Biochemist: Which surface of the target, a BLUF domain-containing protein from Paracoccus, does this nanobody cover?

The target sequence is: METAFFLYRSRTELTAKSGQCTDILNEARARNLDLDLTGYLHLEDGRFYQWLEGPAEPLALVRDMILRDPRHRNVEFLWQGDLPERLFDGWRMGFGTSHPGTLFDWVAERGVKVSDLQDFARGLRDFMLNALPTKSI

The starting nanobody is: EVQLLESGGGEVQPGGSLRLSCAASGFTFSDSAMSWYRQAPGKQREWVSVIFRSGSTYFAESVKGRFTISRDNAKNTLYLQMSSLRAEDTAVYYCAKFPPNSYRTSPYWGQGTLVTVKP

In silico complex, binder last:
Amino acid sequence: METAFFLYRSRTELTAKSGQCTDILNEARARNLDLDLTGYLHLEDGRFYQWLEGPAEPLALVRDMILRDPRHRNVEFLWQGDLPERLFDGWRMGFGTSHPGTLFDWVAERGVKVSDLQDFARGLRDFMLNALPTKSI
Amino acid sequence: EVQLLESGGGEVQPGGSLRLSCAASGFTFSDSAMSWYRQAPGKQREWVSVIFRSGSTYFAESVKGRFTISRDNAKNTLYLQMSSLRAEDTAVYYCAKFPPNSYRTSPYWGQGTLVTVKP
Repeated sequence: METAFFLYRSRTELTAKSGQCTDILNEARARNLDLDLTGYLHLEDGRFYQWLEGPAEPLALVRDMILRDPRHRNVEFLWQGDLPERLFDGWRMGFGTSHPGTLFDWVAERGVKVSDLQDFARGLRDFMLNALPTKSI
Repeated sequence: EVQLLESGGGEVQPGGSLRLSCAASGFTFSDSAMSWYRQAPGKQREWVSVIFRSGSTYFAESVKGRFTISRDNAKNTLYLQMSSLRAEDTAVYYCAKFPPNSYRTSPYWGQGTLVTVKP
């Protein structure tokens, strides 16, 4: 059984405490429940980073919704494809935020070449996976 | 088993209106996101609109502002109100249920209802 996925980054003026950021998270969790999707959203230094995974047709629908959402701009898909199983199973949408530079420092410490977009995308996936046990309540 | 039965299609003049219905059975309708897709002759099936359990709705850009989607959970019925119809809206319209089961990458489909907008 295959799980489709994509990973993107985008620009936003929102902060983690803004009402619109809270709306995005609540909408994503409700939508993901309805569509059988799982994923993780990271907000740092004016950028969203998001992994989404699940059935291919619902995922394609959400990809279109993301591209048209006015709460961010400059959407760039870094990685997409198929997985043998979910990486974020049990998470309708995990969420994390950190001080500027935290993501880049973390991946650099692990040998990721941030100037190589494919290498960065893999490092970003790993960063998000590592953040799951440290999710703030 | 899941059944989705579309109706309400027909011929209409440009600028006209139609209301499509989808009778649903074999699942808990109120627990599902419901969607409309369409397929024009010789083209791939494309998404038109979705309504979530919350009542939130989304539309493909080509139909935004002209179509509305609604559901009646008491009657297990999904609706698509189409207005300002254009020749490019000619297609077979399909009702769809989310989520797909674990053996599928696509939603359950109805048999479709034909909408023809005469030039």

Structural biologist: A largely helical patch, where the target's Leu35, Pro58, Leu61 and Met65 offer nonpolar surface alongside charged Asp34, Glu57 and Arg68. The nanobody meets it with all three CDRs and some framework. Numbering runs sequentially along each chain, without an antibody scheme. All structures and binding effects here come from computation rather than measurement.

Biochemist: Take that nanobody as the working design, the reference for each step. What does Thr105 to Tyr do in CDR3?

Structural biologist: Thr105 only grazes the target's Pro55, Ala56, Glu57 and Pro58. The substitution is predicted to impair binding, so it is dropped. The variant has no reliable pose, which leaves the cause unclear.

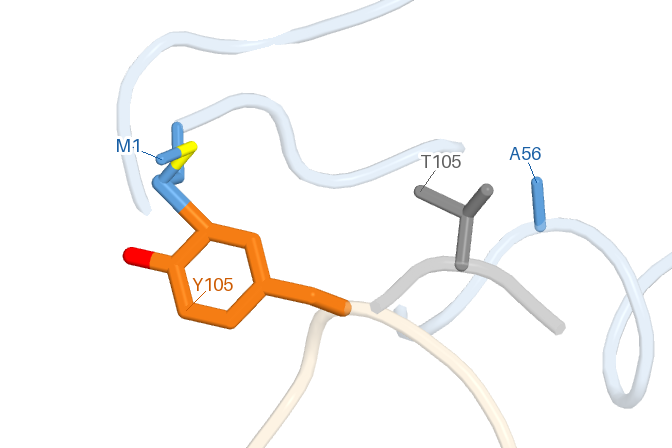
Thr105 to Tyr near target Met1 and Ala56, with the old side chain gray, the new one orange and target residues blue. Throughout, dashed lines are the polar contacts of just the one model drawn; the text counts only contacts that most of the models share.

Biochemist: What about Phe52 to Arg with Tyr103 to Arg?

Structural biologist: Phe52, in CDR2, rests against the target's Arg31, Asp34, Leu35 and Met65, while Tyr103, in CDR3, brushes its Met1. The pair underperforms badly in silico and cannot be placed with confidence. A charge may suit that partly nonpolar site poorly, though the two effects are inseparable.

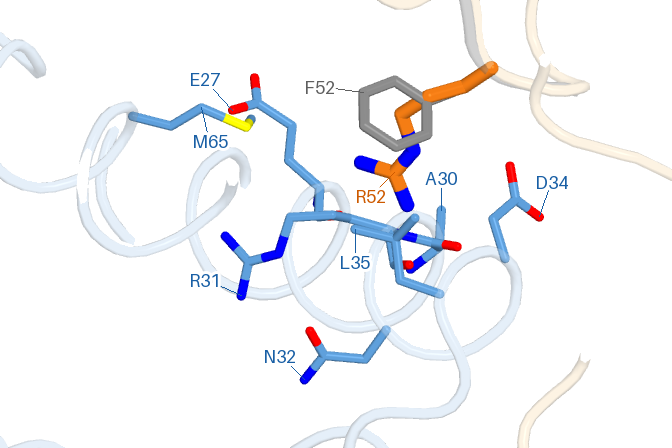
Phe52 to Arg, overlaid on the earlier pose, near target Arg31, Asp34, Leu35 and Met65.

Biochemist: And Phe52 to Trp with Tyr103 to Phe?

Structural biologist: The same contacts are at stake, and the modelled interface deteriorates sharply. No dependable pose emerges. Both positions remain aromatic, so that alone is insufficient; perhaps tryptophan is too large here.

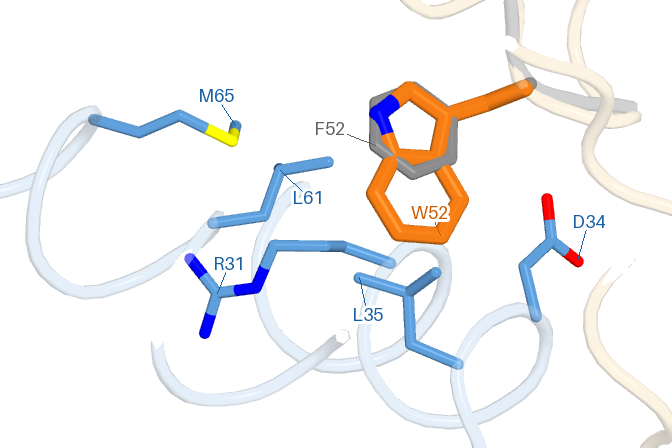
Phe52 to Trp, overlaid on the earlier pose, among target Arg31, Asp34, Leu35, Leu61 and Met65.

Biochemist: How does Tyr103 to Pro fare alongside Pro107 to Thr?

Structural biologist: Tyr103 hardly reaches the target's Met1, whereas Pro107 leans on its Glu57. The predicted effect is strongly negative, and the new contacts are uncertain. Proline restricts the backbone, so adding one and removing another could reshape CDR3.

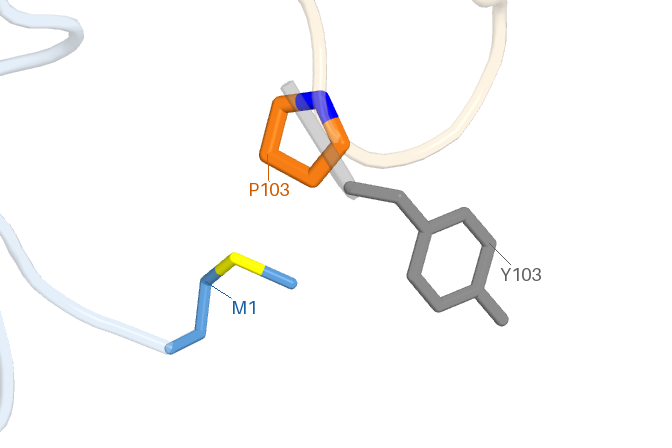
Tyr103 to Pro, superimposed on the earlier pose, beside target Met1.

Biochemist: Suppose Phe98 to Tyr accompanies Thr105 to Tyr.

Structural biologist: Phe98, in CDR3, lies against the target's Leu35 and Pro58, and Thr105 skims its stretch from Pro55 to Pro58. The modelled interaction gets much weaker. With no trustworthy pose, contacts cannot apportion the loss.

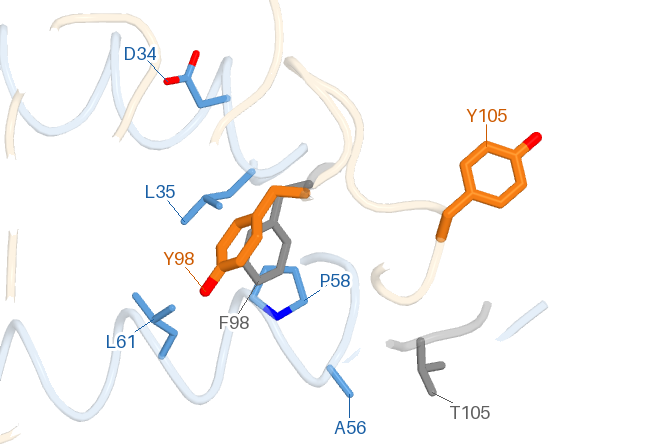
Phe98 to Tyr and Thr105 to Tyr, overlaid on the earlier pose, near target Leu35, Ala56 and Pro58.

Biochemist: And Phe98 to Tyr by itself?

Structural biologist: This alters only the ring meeting target Leu35 and Pro58, and it too is predicted to impair binding severely. Its placement is unresolved, but the added hydroxyl may be hard to accommodate with the loop as it stands. The working design is still the starting sequence.

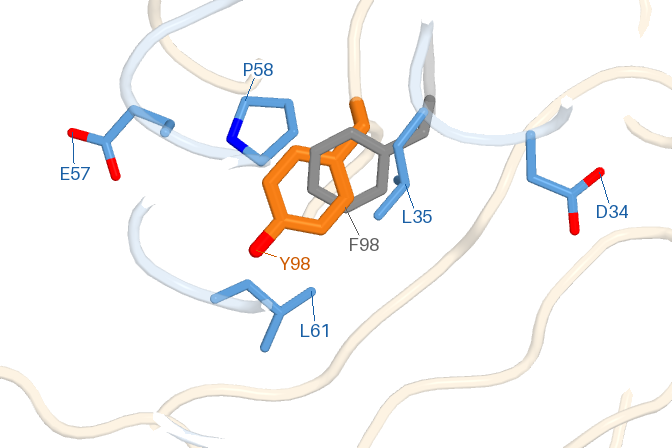
Phe98 to Tyr with target Asp34, Leu35, Glu57, Pro58 and Leu61.

Biochemist: What comes of Ser106 to Tyr plus Pro107 to Arg?

Structural biologist: Both original residues sit against the target's Glu57. The variant underperforms in silico and is set aside. Arginine could in principle pair with glutamate, but there is no convincing pose to support that here.

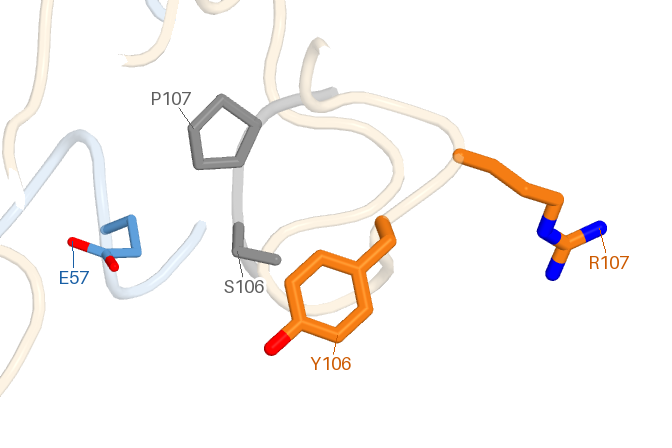
Ser106 to Tyr and Pro107 to Arg, superimposed on the earlier pose, beside target Glu57.

Biochemist: How about Pro100 to Thr with Thr105 to Tyr?

Structural biologist: Pro100 presses on the target's Pro55 and Pro58, which Thr105 only brushes. The modelled interface improves, and both substitutions enter the working design. Thr100 just grazes target Asp34 and Asp36, while Tyr105 settles against Glu2, Thr3 and Pro55 and hydrogen-bonds to Thr3. Since Tyr105 alone is unfavorable, I infer that replacing the proline lets the loop position the ring, although Thr100 is never assessed alone.

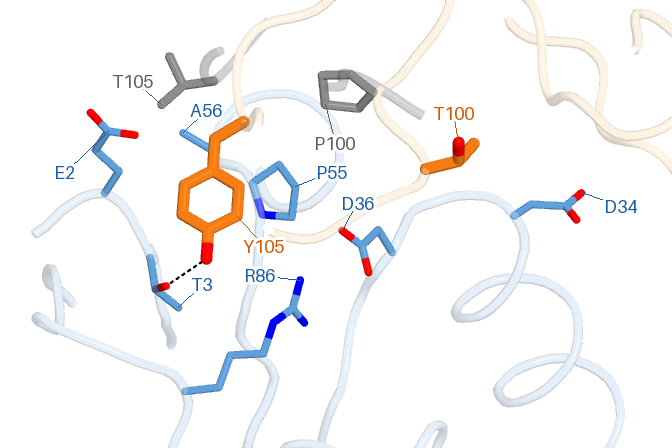
Pro100 to Thr and Thr105 to Tyr with target Glu2, Thr3, Asp34, Asp36 and Pro55.

Biochemist: From there, what does Phe52 to Ile do?

Structural biologist: It removes the ring lying against target Arg31, Asp34, Leu35 and Met65. The predicted effect is large and negative, so Phe52 stays. The pose is uncertain, but this single substitution suggests that the site needs phenylalanine's flat shape as well as its hydrophobicity.

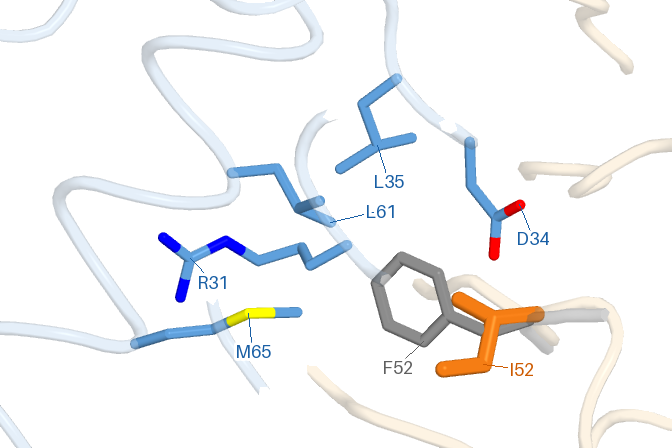
Phe52 to Ile among target Arg31, Asp34, Leu35, Leu61 and Met65.

Biochemist: And Tyr105 to Leu?

Structural biologist: Tyr105 covers the target's Glu2, Thr3 and Pro55, with that hydrogen bond to Thr3. With leucine, the modelled interaction gets weaker, and tyrosine is retained. Leu105 rests only on target Met1, so losing the broad ring and its hydroxyl probably explains the decline.

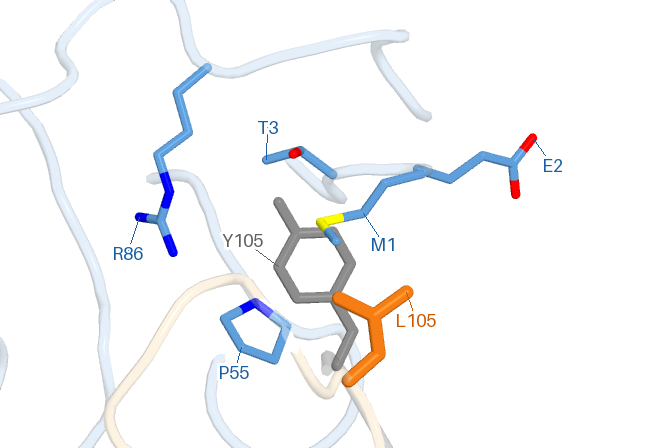
Tyr105 to Leu with target Met1, Glu2, Thr3, Pro55 and Arg86.

Biochemist: What happens in the step pairing Asn101 to Tyr with Pro107 to Lys?

Structural biologist: Asn101 makes glancing contact with the target's Asp36, and Pro107 abuts its Glu57. The modelled interface deteriorates greatly, leaving no credible pose, and neither is kept. Every variant replacing Pro107 has lost ground, hinting that it supports the loop, but each carries another substitution too.

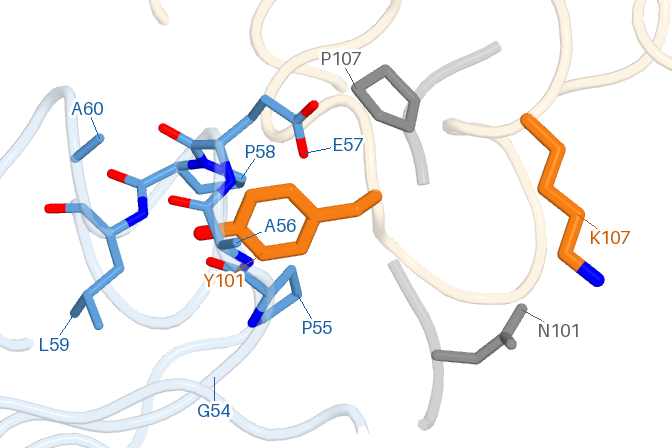
Asn101 to Tyr and Pro107 to Lys, overlaid on the earlier pose, along target Gly54 through Ala60.

Biochemist: What about Phe98 to Trp?

Structural biologist: In the working design, Phe98 nestles against target Leu35, Glu57, Pro58 and Leu61. Tryptophan underperforms by a wide margin in silico and is discarded. Its contacts cannot be assigned reliably, though the fused rings plausibly exceed the available space.

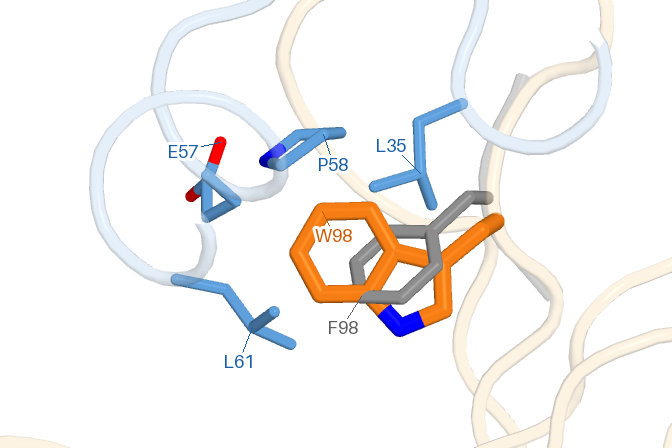
Phe98 to Trp, superimposed on the earlier pose, among target Leu35, Glu57, Pro58 and Leu61.

Biochemist: And Phe98 to Tyr in the current working design?

Structural biologist: Phenylalanine starts with those same neighbors. This time the substitution is predicted to improve binding, and it is carried forward. Tyr98 contacts target Leu35 and Pro58 without a new hydrogen bond across the interface, so its contacts do not explain the gain. It is strongly unfavorable with Pro100 present, with or without Tyr105, which suggests that Thr100 lets the loop accommodate it.

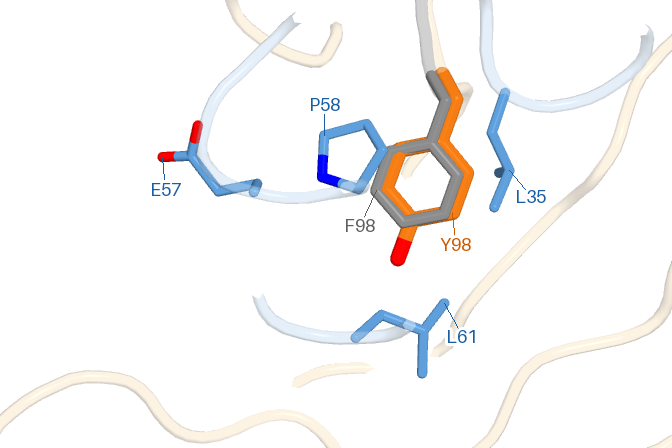
Phe98 to Tyr with target Leu35, Glu57, Pro58 and Leu61.

Biochemist: What does Tyr103 to Lys do?

Structural biologist: Tyr103 has only that marginal contact with target Met1. The predicted effect is positive, so lysine joins the working design. It scarcely touches Met1 either, and the contacts offer no explanation. A flexible, charged side chain may simply suit this peripheral position.

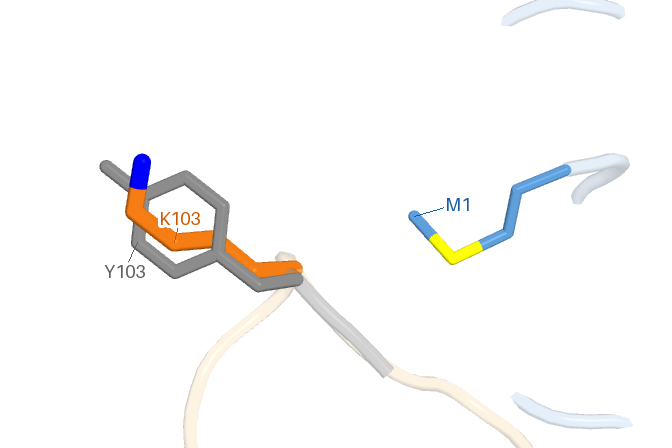
Tyr103 to Lys beside target Met1.

Biochemist: How do Arg53 to Tyr and Tyr105 to His fare together?

Structural biologist: Arg53, in CDR2, holds the target's Asp34 through a salt bridge and a backbone hydrogen bond. Tyr105 now lies against target Met1, Glu2, Thr3, Gly54 and Pro55, hydrogen-bonding to Thr3 and Arg86. The modelled interaction gets far weaker, and the pair is dropped. No clear pose results. Tyrosine cannot form the salt bridge and histidine has a shorter reach than Tyr105, so either could contribute.

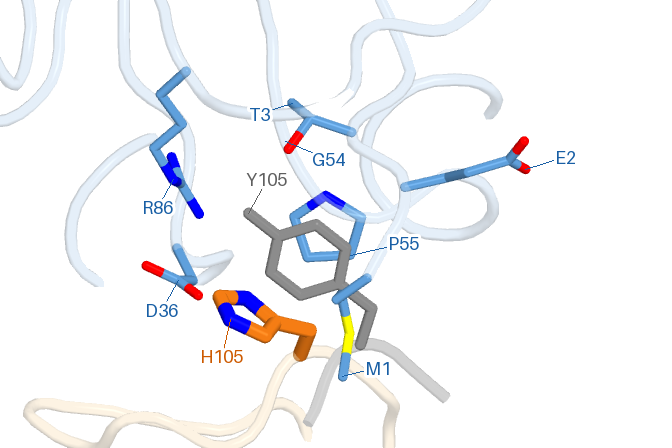
Tyr105 to His near target Met1, Glu2, Thr3, Gly54, Pro55 and Arg86.

Biochemist: Elsewhere in CDR2, what about Tyr58 to Trp?

Structural biologist: Tyr58 rests on the target's Met65 and Arg68, and hydrogen-bonds to Arg68 and to both the side chain and backbone of Asp64. The predicted effect is about neutral, so tyrosine remains. Trp58 preserves the packing and a hydrogen bond to Asp64, which may be enough to stand in for it.

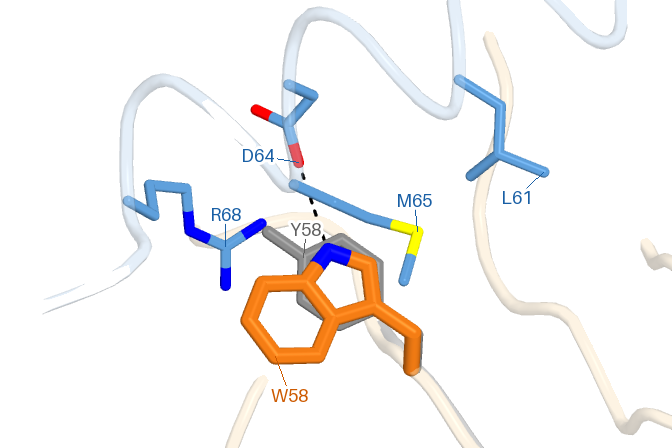
Tyr58 to Trp with target Leu61, Asp64, Met65 and Arg68.

Biochemist: And Tyr58 to Arg?

Structural biologist: Starting from the same tyrosine contacts with target Asp64, Met65 and Arg68, the modelled interface deteriorates dramatically. Arg58 keeps only the contact with Met65 and is not adopted. The lost hydrogen bonds probably matter, and a positive charge near the target's Arg68 may add repulsion.

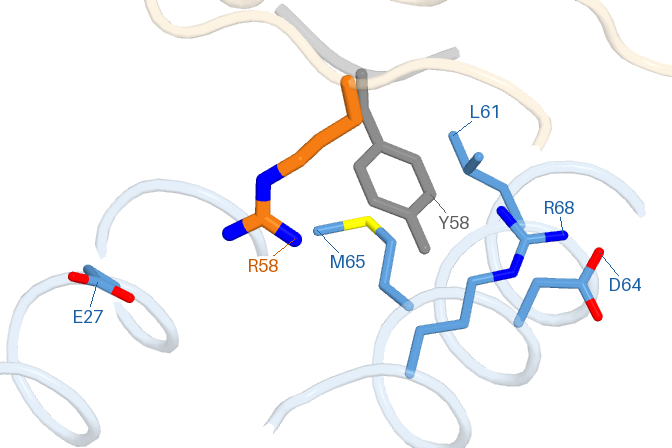
Tyr58 to Arg with target Glu27, Leu61, Asp64, Met65 and Arg68.

Biochemist: What follows from Asn101 to Glu with Ser102 to Gly?

Structural biologist: Asn101 skims the target's Asp36, and Ser102 hydrogen-bonds to it. Predicted binding is essentially unchanged, and the working design stands. Glu101 finds no steady partner, Gly102 merely brushes target Met1 and Asp36, and the binder's Tyr58 loses its hydrogen bonds to target Asp64. Those bonds may be dispensable, or offset by something the contacts do not reveal.

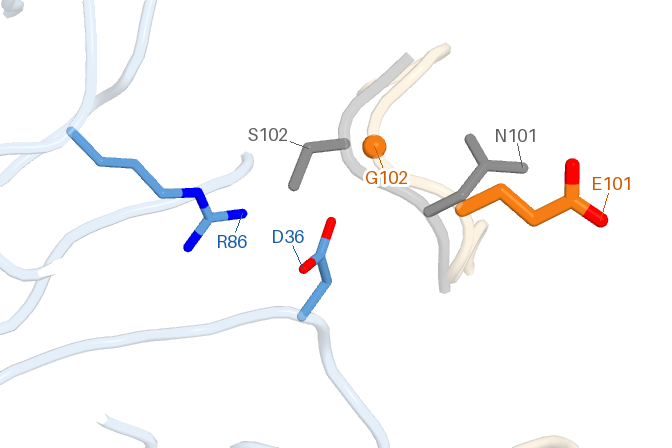
Asn101 to Glu and Ser102 to Gly near target Asp36 and Arg86.

Biochemist: Which design ranks highest overall?

Structural biologist: The one combining Phe98 to Tyr, Pro100 to Thr, Tyr103 to Lys and Thr105 to Tyr, all in CDR3. It far outperforms the starting nanobody in silico, and its interface is predicted with confidence.

Its sequence is: EVQLLESGGGEVQPGGSLRLSCAASGFTFSDSAMSWYRQAPGKQREWVSVIFRSGSTYFAESVKGRFTISRDNAKNTLYLQMSSLRAEDTAVYYCAKYPTNSKRYSPYWGQGTLVTVKP

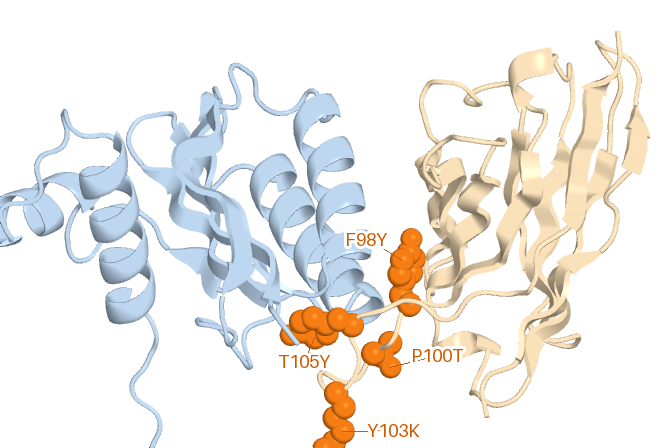
The whole final complex, with the target pale blue, the binder pale orange and side chains that differ from the start as orange spheres.

Biochemist: So what does this target want from a binder?

Structural biologist: The predictions favor well-fitted aromatic rings supported by polar contacts. The binder's Phe52 covers target Leu35 and Met65, its Tyr98 meets Leu35 and Pro58, and its Tyr105 spans the target's N-terminus and Pro55 while hydrogen-bonding to Thr3 and Arg86. Both tyrosines are favored only with threonine in place of Pro100. Binder position 58 suits an aromatic that can hydrogen-bond, either tyrosine or tryptophan, and position 103 prefers lysine to tyrosine.

Around these, the modelled binder sets Trp47 and Val50 against target Leu61, Ala33 and Arg53 against Asp34, the Phe59 backbone and Glu61 against Arg68, and Pro107 against Glu57, though no step isolates their contributions. The predictions argue against replacing Phe52, and against tryptophan at 98, arginine at 58 or leucine at 105. More tentatively, they favor leaving Arg53 and Pro107 in place.